Q: A phenylalanine sits among charged neighbours on a helical face of our target, the C-terminal domain of the circadian clock protein KaiA from Synechocystis.

The target sequence is: KPSHFYRNFSPQEKQEYLEDLSSQYREIILSYFSDEGTVNDLLDQFVNQAFFADLAISQILEIHMELMDEFSQHLKLEGRSEEVLLDYRLVLIDILAHLGEMYRRSIPR

The starting binder, a nanobody, is: EVQLVESGGGLVQPGGSLRLSCAASGFTFSAYTMSWVRQAPGKGLEWIGRITPSGWTRYNPSLKSLVTISRDNSKNTLYLQMNSLRAEDTATYYCARYDFWTGEMDYWGQGTTVTVSS

The two are predicted to dock like this:
């Protein structure tokens, strides 16, 4: 069980895992622009993967910040408002709330 | 036309340091996440790390203490600093650009070769 935690992955496994999560996060953000109906399923998949690997919350924040930097620059190139980045903060909050609930439920009673 | 040209490769002794450069043209460099990837002779590609437009970096965990990626957006140039080089770091080093929409590397340079040998 601890061997399935991110911190115990080999360097190659860590790289592949983070790339997969970054790709999923990108899809969540892009789906927010184009199709609100699929975002919840993508969020659930992301949250489950992070929870069962015991991924540090700081890693999720790093993925978020990395993508927001990239998205901000692209929005500027297109001449579009950066106000949509506030909506992406709500997505991060939703992810963290789901994770928090999962950890709460996992506490022995 | 998007062009990425690496330079700074060469022969270096074990324990030495080397700084590679990647000159970018044909696109708005300051808006793109960029990466370094290497390929040792007879081996597959090994991702080294990436850097966002504003300088947020992520590294291959196995290489994290050995490399530093930086960029100068005013010069359209990406850098890779490597320290404490070993024979296993002998490889061709490529810079690559991430596509915004797919998140995959879409343009690559020709590579610059680093040989670590006594």
């Amino acid at each position: 069980k601890p061997s399935h935690f991110y911190r115990n992955f080999s360097p190659q496994e860590k790289q592949e895992y983070l790339e997969d999560l970054s790709s999923q996060y990108r899809e969540i953000i892009l789906s927010y622009f184009s199709d609100e109906g699929t975002v919840n399923d993508l969020l659930d998949q992301f949250v489950n993967q992070a929870f069962f690997a015991d991924l540090a919350i700081s890693q999720i924040l790093e993925i978020h910040m990395e993508l927001m930097d990239e998205f901000s620059q692209h929005l500027k190139l297109e001449g579009r408002s950066e106000e949509v980045l506030l909506d992406y903060r709500l997505v991060l909050i939703d992810i963290l709330a789901h994770l928090g609930e999962m950890y709460r439920r996992s506490i022995p009673r | 036309e998007v062009q990425l040209v690496e330079s700074g490769g060469g022969l270096v002794q074990p324990g030495g340091s080397l700084r590679l450069s990647c000159a970018a043209s044909g696109f708005t460099f300051s808006a793109y996440t960029m990466s370094w990837v290497r390929q040792a002779p007879g081996k597959g590609l090994e991702w080294i790390g990436r850097i966002t437009p504003s300088g947020w970096t992520r590294y291959n965990p196995s290489l994290k203490s050995l490399v530093t990626i930086s960029r100068d957006n005013s010069k359209n140039t990406l850098y890779l600093q490597m320290n404490s080089l070993r024979a296993e770091d002998t490889a061709t080093y490529y810079c690559a650009r991430y596509d915004f929409w797919t998140g995959e590397m879409d343009y690559w340079g020709q590579g610059t070769t680093v040989t670590v040998s006594s």

How do they meet?

A: The binder's CDR2 lies along target M65 to Q73, CDR1 touches target L77, and CDR3 reaches that phenylalanine, F71. Numbering runs sequentially along each chain, with no antibody scheme. However plausible, the structures and binding effects here are all predictions, not measurements.

Q: Each variant mutates the best binder so far, the parent. Take W to Y at position 101 with T to R at position 102. W101 rests on target L30, and T102 grazes target R26. Is binding preserved, improved or reduced?

A: Preserved, by prediction, so the parent stays. Y101 trades the L30 contact for a hydrogen bond to target E78, while R102 still only grazes R26.

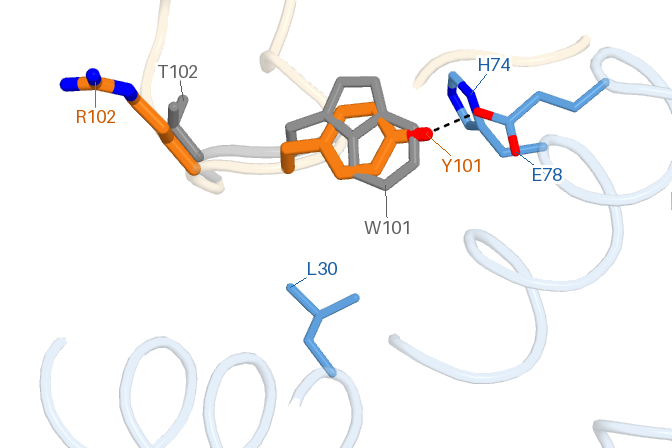
W to Y at position 101 and T to R at position 102, old side chains gray and new orange, with target L30, H74 and E78 in blue. The close-ups each come from a single predicted structure, whose polar contacts are dashed; only those that persist from model to model count as bonds in the text.

Q: Binder T28 touches target L77, while T52 touches target E66 and hydrogen-bonds to D69. Is T to P at position 28 with T to S at position 52 harmful or helpful?

A: Helpful, the predictions suggest, and both carry forward. P28 keeps the L77 contact, and S52 keeps the D69 bond but leaves E66. Proline may stiffen CDR1, though neither mutation can be credited alone.

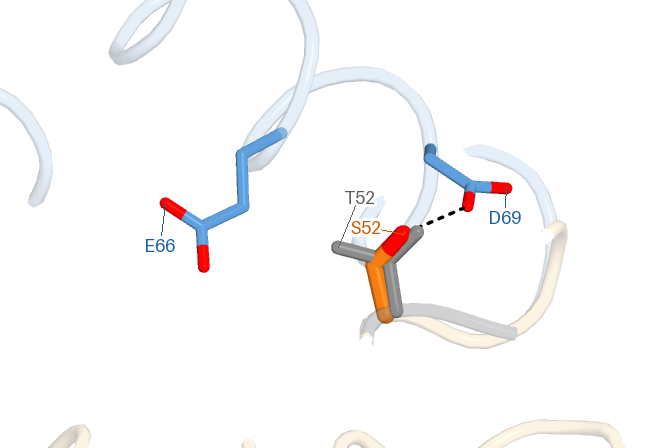
T to S at position 52, beside target E66 and D69.

Q: Binder W56 lies across target M65, E66 and D69. Would W to T at position 56 hurt binding?

A: Yes, it's predicted to hurt badly, and no reliable bound arrangement emerges. Threonine is probably too small to cover that stretch of helix.

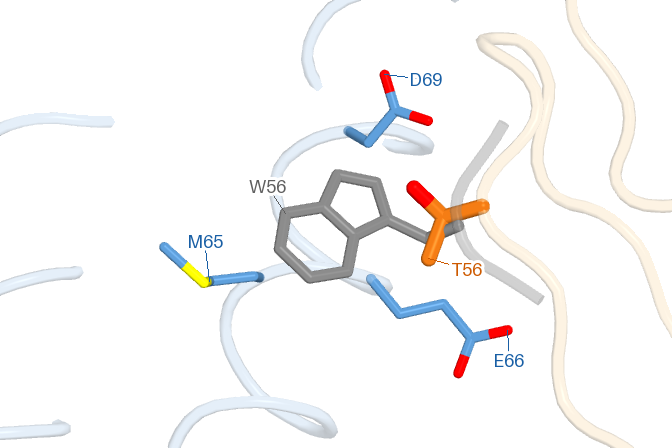
W to T at position 56, with target M65, E66 and D69.

Q: Binder P53 sits against target D69, E70 and Q73, and G55 skims D69. Summarise the consequence of P to K at position 53 with G to K at position 55.

A: Greatly reduced predicted binding, with no trustworthy complex. Lysines might seem suited to this acidic patch, but proline and glycine may shape the turn that fits it.

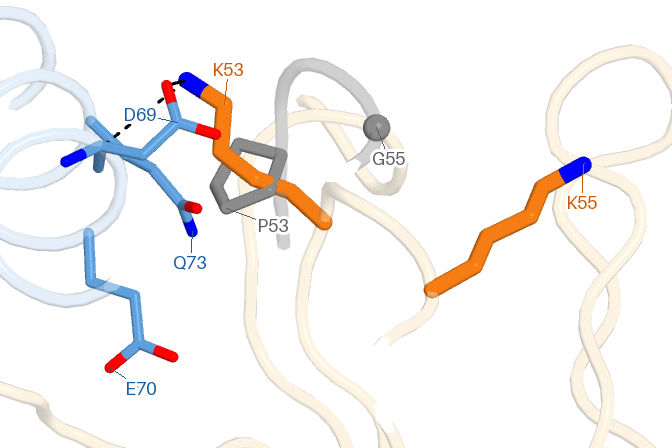
P to K at position 53 and G to K at position 55, near target D69, E70 and Q73.

Q: Give me a call on W to L at position 56, replacing the ring over target M65, E66 and D69: keep, cut or indifferent?

A: Indifferent; modelled binding is flat, so W56 stays. Leucine holds only M65, suggesting that hydrophobic cover of this methionine is the position's main job.

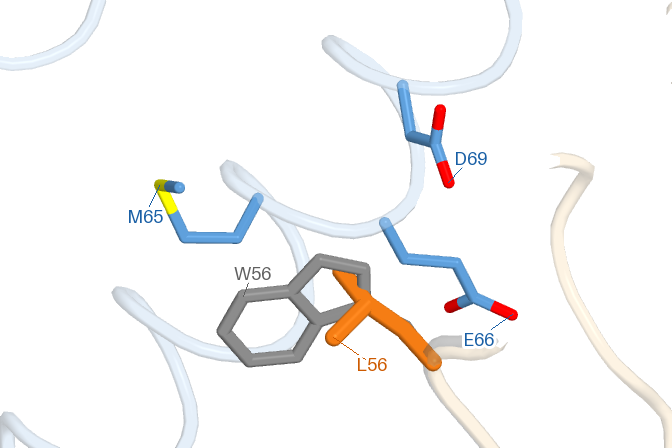
W to L at position 56, with target M65, E66 and D69.

Q: Binder F100 nestles against target E70, F71 and H74, its backbone bonded to R26. Claim: F to L at position 100 binds about as well as the parent. True or false?

A: False; it is expected to bind worse. Leucine keeps the same partners, but a branched chain may fit them less closely than a flat ring.

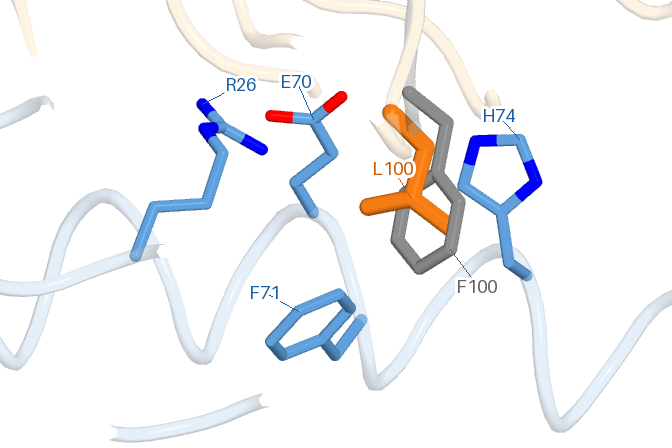
F to L at position 100, among target R26, E70, F71 and H74.

Q: Binder Y32 leans on target H74, and W56 covers target M65, E66 and D69. Is binding preserved, improved or reduced following Y to W at position 32 with W to S at position 56?

A: Sharply reduced, by prediction, with no dependable placement. Serine echoes threonine at 56, though the bulkier W32 may contribute.

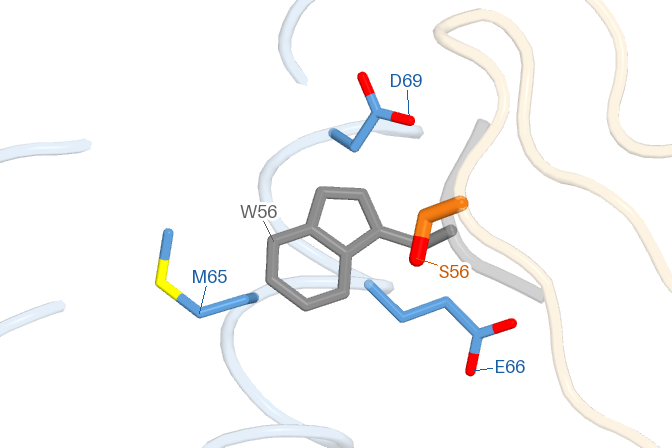
W to S at position 56, with target M65, E66 and D69.

Q: Is W to Y at position 56 with W to L at position 101 harmful or helpful? The first tryptophan covers target M65, E66 and D69, the second target L30.

A: Helpful, as computed, and this becomes the parent. Y56 lies on M65 and D69, while L101 merely brushes target R26 and L30. Those contacts don't explain the gain.

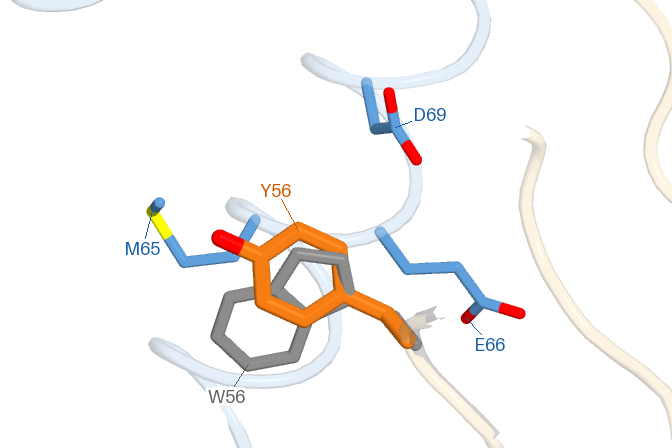
W to Y at position 56, with target M65, E66 and D69.

Q: Binder T102 hardly reaches target R26. Would T to R at position 102 hurt on its own?

A: Yes, a large loss is predicted. R102 still only grazes R26, but binder A31 and Y32 lose their contacts with target Q73 and H74. Charge repulsion is conceivable, yet this mutation is tolerated alongside Y101 in the starting binder, so context seems to matter.

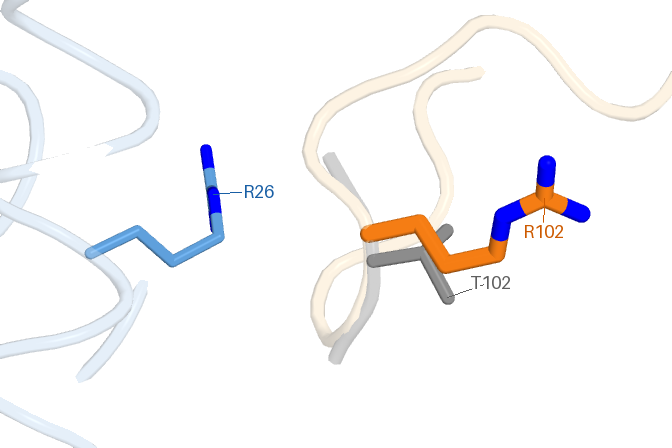
T to R at position 102, near target R26.

Q: Binder R58 forms a salt bridge with target E66, and F100 meets target R26, E70, F71 and H74. Summarise R to N at position 58 with F to Q at position 100.

A: Much weaker expected binding, and no convincing complex. A charge pair and an aromatic ring disappear together, so either could be responsible.

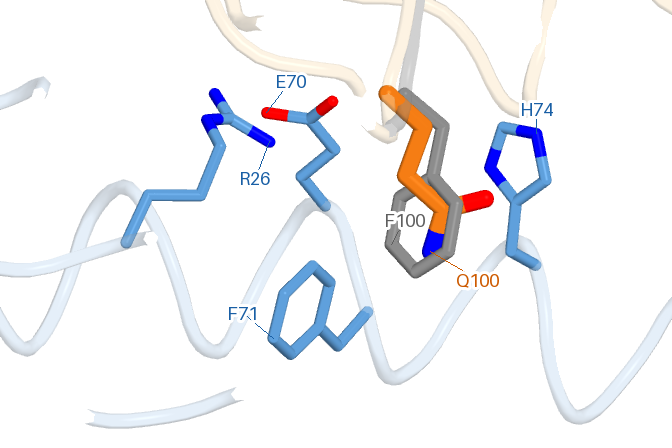
F to Q at position 100, among target R26, E70, F71 and H74.

Q: Keep, cut or indifferent on F to R at position 100, replacing the ring against target E70, F71 and H74?

A: Cut; predicted binding worsens. Arginine retains those contacts and adds a salt bridge to target E78, which apparently cannot make up for the ring.

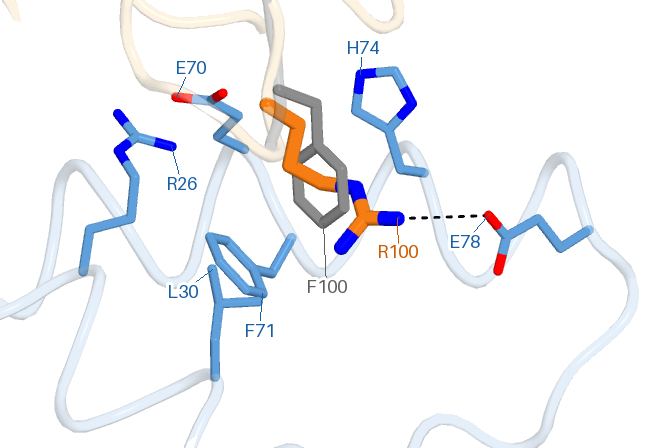
F to R at position 100, with target R26, L30, E70, F71, H74 and E78.

Q: Claim: R to I at position 58, replacing the arginine paired with target E66, leaves binding about equal. True or false?

A: False; the variant is predicted to bind far worse and has no reliable placement. This lone mutation points to the salt bridge as an anchor, one that a hydrophobic side chain cannot supply.

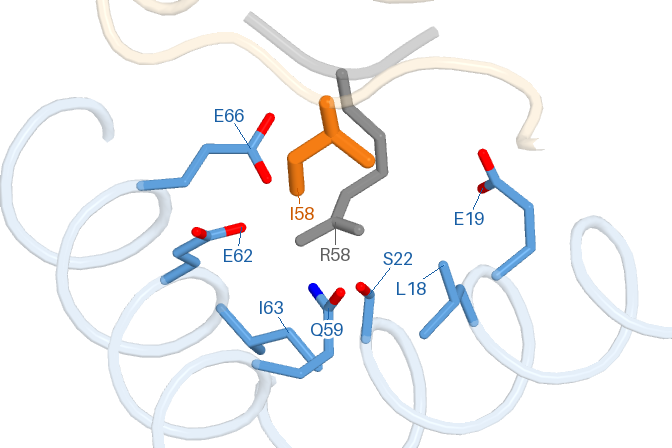
R to I at position 58, with target residues including E19, E62 and E66.

Q: Binder Y32 rests on target H74, and L101 brushes target R26 and L30. Following Y to F at position 32 with L to Y at position 101, is binding preserved, improved or reduced?

A: Preserved, as modelled, and the parent stands. F32 only skims target H74 and L77, while Y101 hydrogen-bonds to target E78. A loss and a gain may cancel.

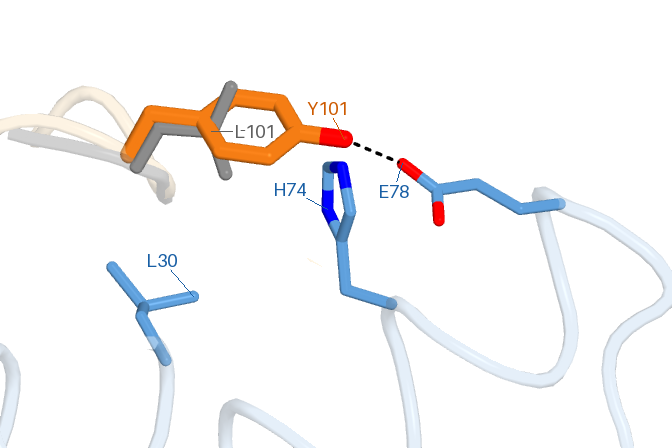
L to Y at position 101, near target L30, H74 and E78.

Q: Binder P28 touches target L77, and binder Y59 has no lasting partner on KaiA. Is P to Y at position 28 with Y to T at position 59 harmful or helpful?

A: Harmful, by prediction. Y28 still touches L77 and T59 gains no stable partner, so the contacts offer no explanation.

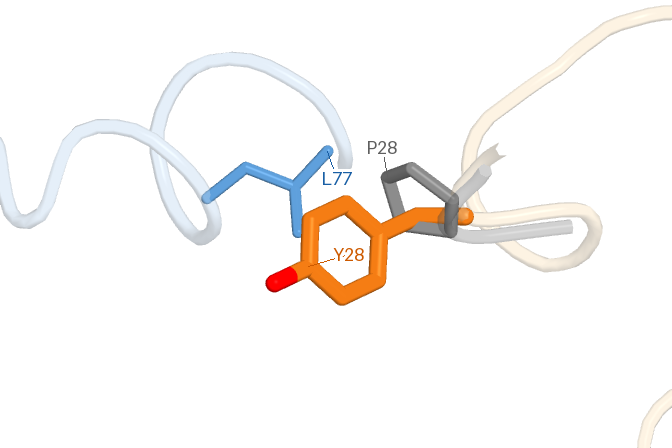
P to Y at position 28, beside target L77.

Q: Binder Y56 lies on target M65 and D69. Would Y to W at position 56 hurt?

A: No, no real effect is predicted, and Y56 stays. Tryptophan covers the same pair, and binder R58 adds a salt bridge to target E62. The rings look interchangeable, hinting that L101 accounts for the earlier paired gain.

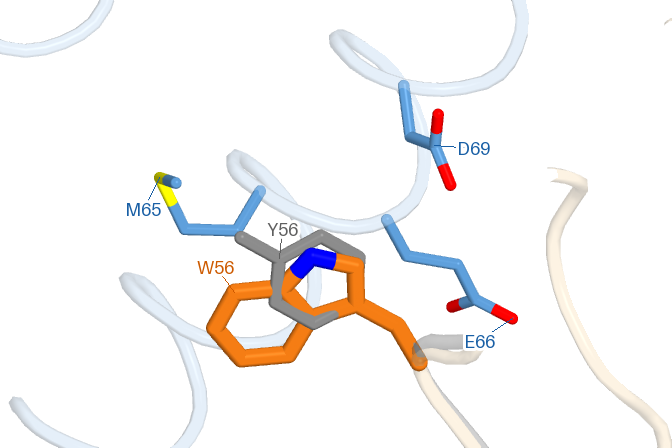
Y to W at position 56, with target M65, E66 and D69.

Q: Summarise the consequence of F to W at position 100, where phenylalanine meets target E70, F71 and H74.

A: Enhanced predicted binding, making this the parent. W100 keeps those partners and the backbone bond to target R26. Its broader ring plausibly fits this surface better.

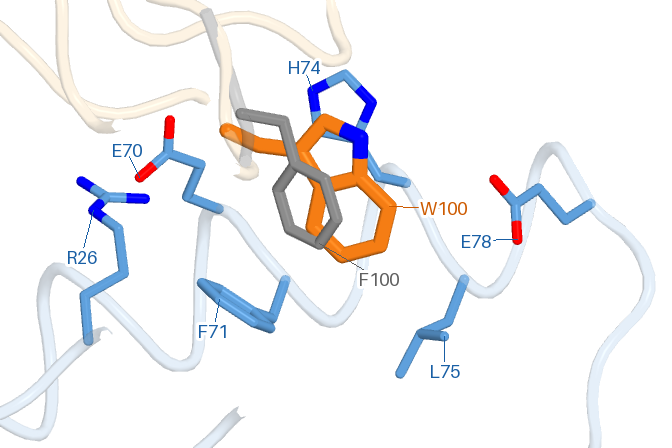
F to W at position 100, among target R26, E70, F71, H74, L75 and E78.

Q: Binder S54 hydrogen-bonds to target D69 through backbone and side chain, and W100 covers target E70, F71 and H74. Your call on S to R at position 54 with W to F at position 100?

A: Cut; computed binding worsens. R54 keeps the backbone bond, forms a salt bridge with D69 and hydrogen-bonds to target S72, while F100 keeps tryptophan's partners. Undoing W100 could explain the loss, leaving arginine's own effect unclear.

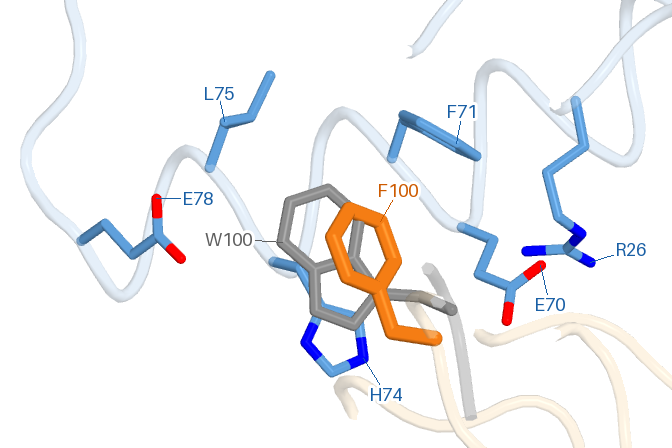
W to F at position 100, among target R26, E70, F71, H74, L75 and E78.

Q: Claim: W to H at position 100, changing the ring against target E70, F71 and H74, binds about as well as the parent. True or false?

A: True, by prediction, so W100 remains. Histidine keeps the contacts and adds a backbone hydrogen bond with E70, which perhaps offsets its smaller ring.

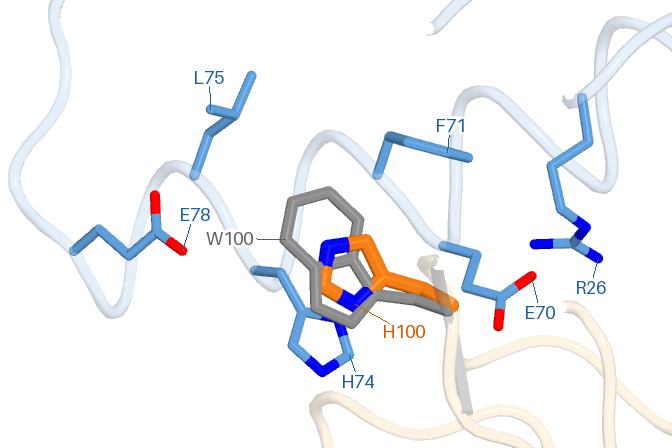
W to H at position 100, among target R26, E70, F71, H74, L75 and E78.

Q: And following W to N at position 100, at that same patch of target E70, F71 and H74, is binding preserved, improved or reduced?

A: Greatly reduced, as modelled. Asparagine keeps F71, H74 and the backbone bond to target R26, but no longer rests against E70. A small amide probably offers too little surface.

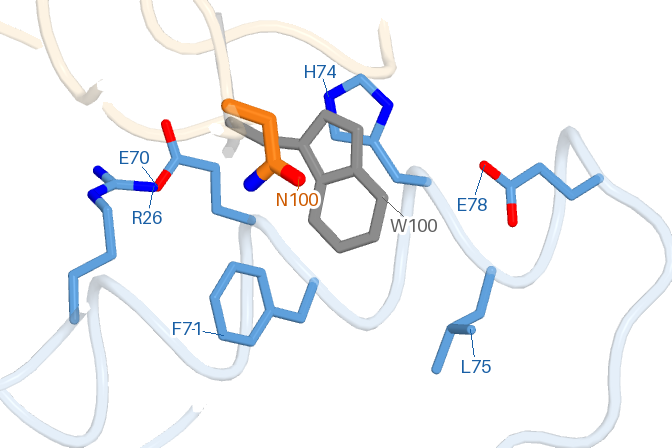
W to N at position 100, among target R26, E70, F71, H74, L75 and E78.

Q: Which design comes out best overall?

A: The one carrying P28, S52, Y56, W100 and L101. It is predicted to bind far better than the start, with a confidently modelled interface.

Its sequence is: EVQLVESGGGLVQPGGSLRLSCAASGFPFSAYTMSWVRQAPGKGLEWIGRISPSGYTRYNPSLKSLVTISRDNSKNTLYLQMNSLRAEDTATYYCARYDWLTGEMDYWGQGTTVTVSS

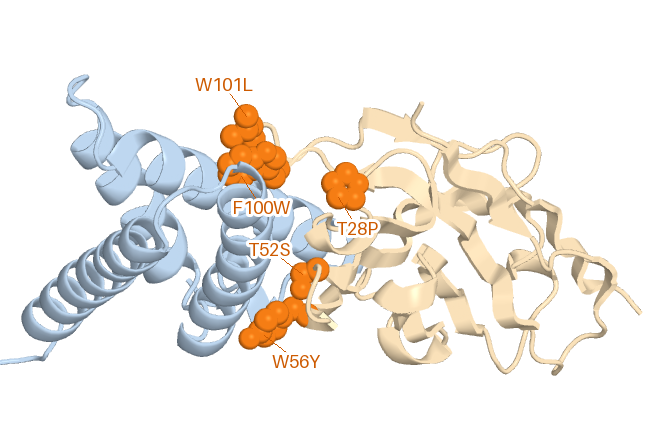
The whole final complex, target pale blue and binder pale orange, with side chains that differ from the start as orange spheres.

Q: What does this target want from a binder?

A: The predictions favor an aromatic ring at binder position 100, against target E70, F71 and H74. Tryptophan and histidine do best, and phenylalanine beats leucine and arginine. At binder position 56, they favor a sizeable side chain with a hydrophobic face over target M65, whether tyrosine, tryptophan or leucine.

The target's acidic residues take polar partners. Binder R58 pairs with target E66, and binder R50, never varied, pairs with target E19 and E66. Binder S52 and S54 hydrogen-bond to target D69. P28, S52 and L101 belong to the favored binder too, though each arrives with a second mutation.

The predictions argue against small polar residues at binder positions 56 and 100, losing R58, putting lysines in place of P53 and G55 together, and arginine at 102 beside L101. An extra salt bridge is no guarantee of better predicted binding, so preserve the ring packing and the existing charge pairs first.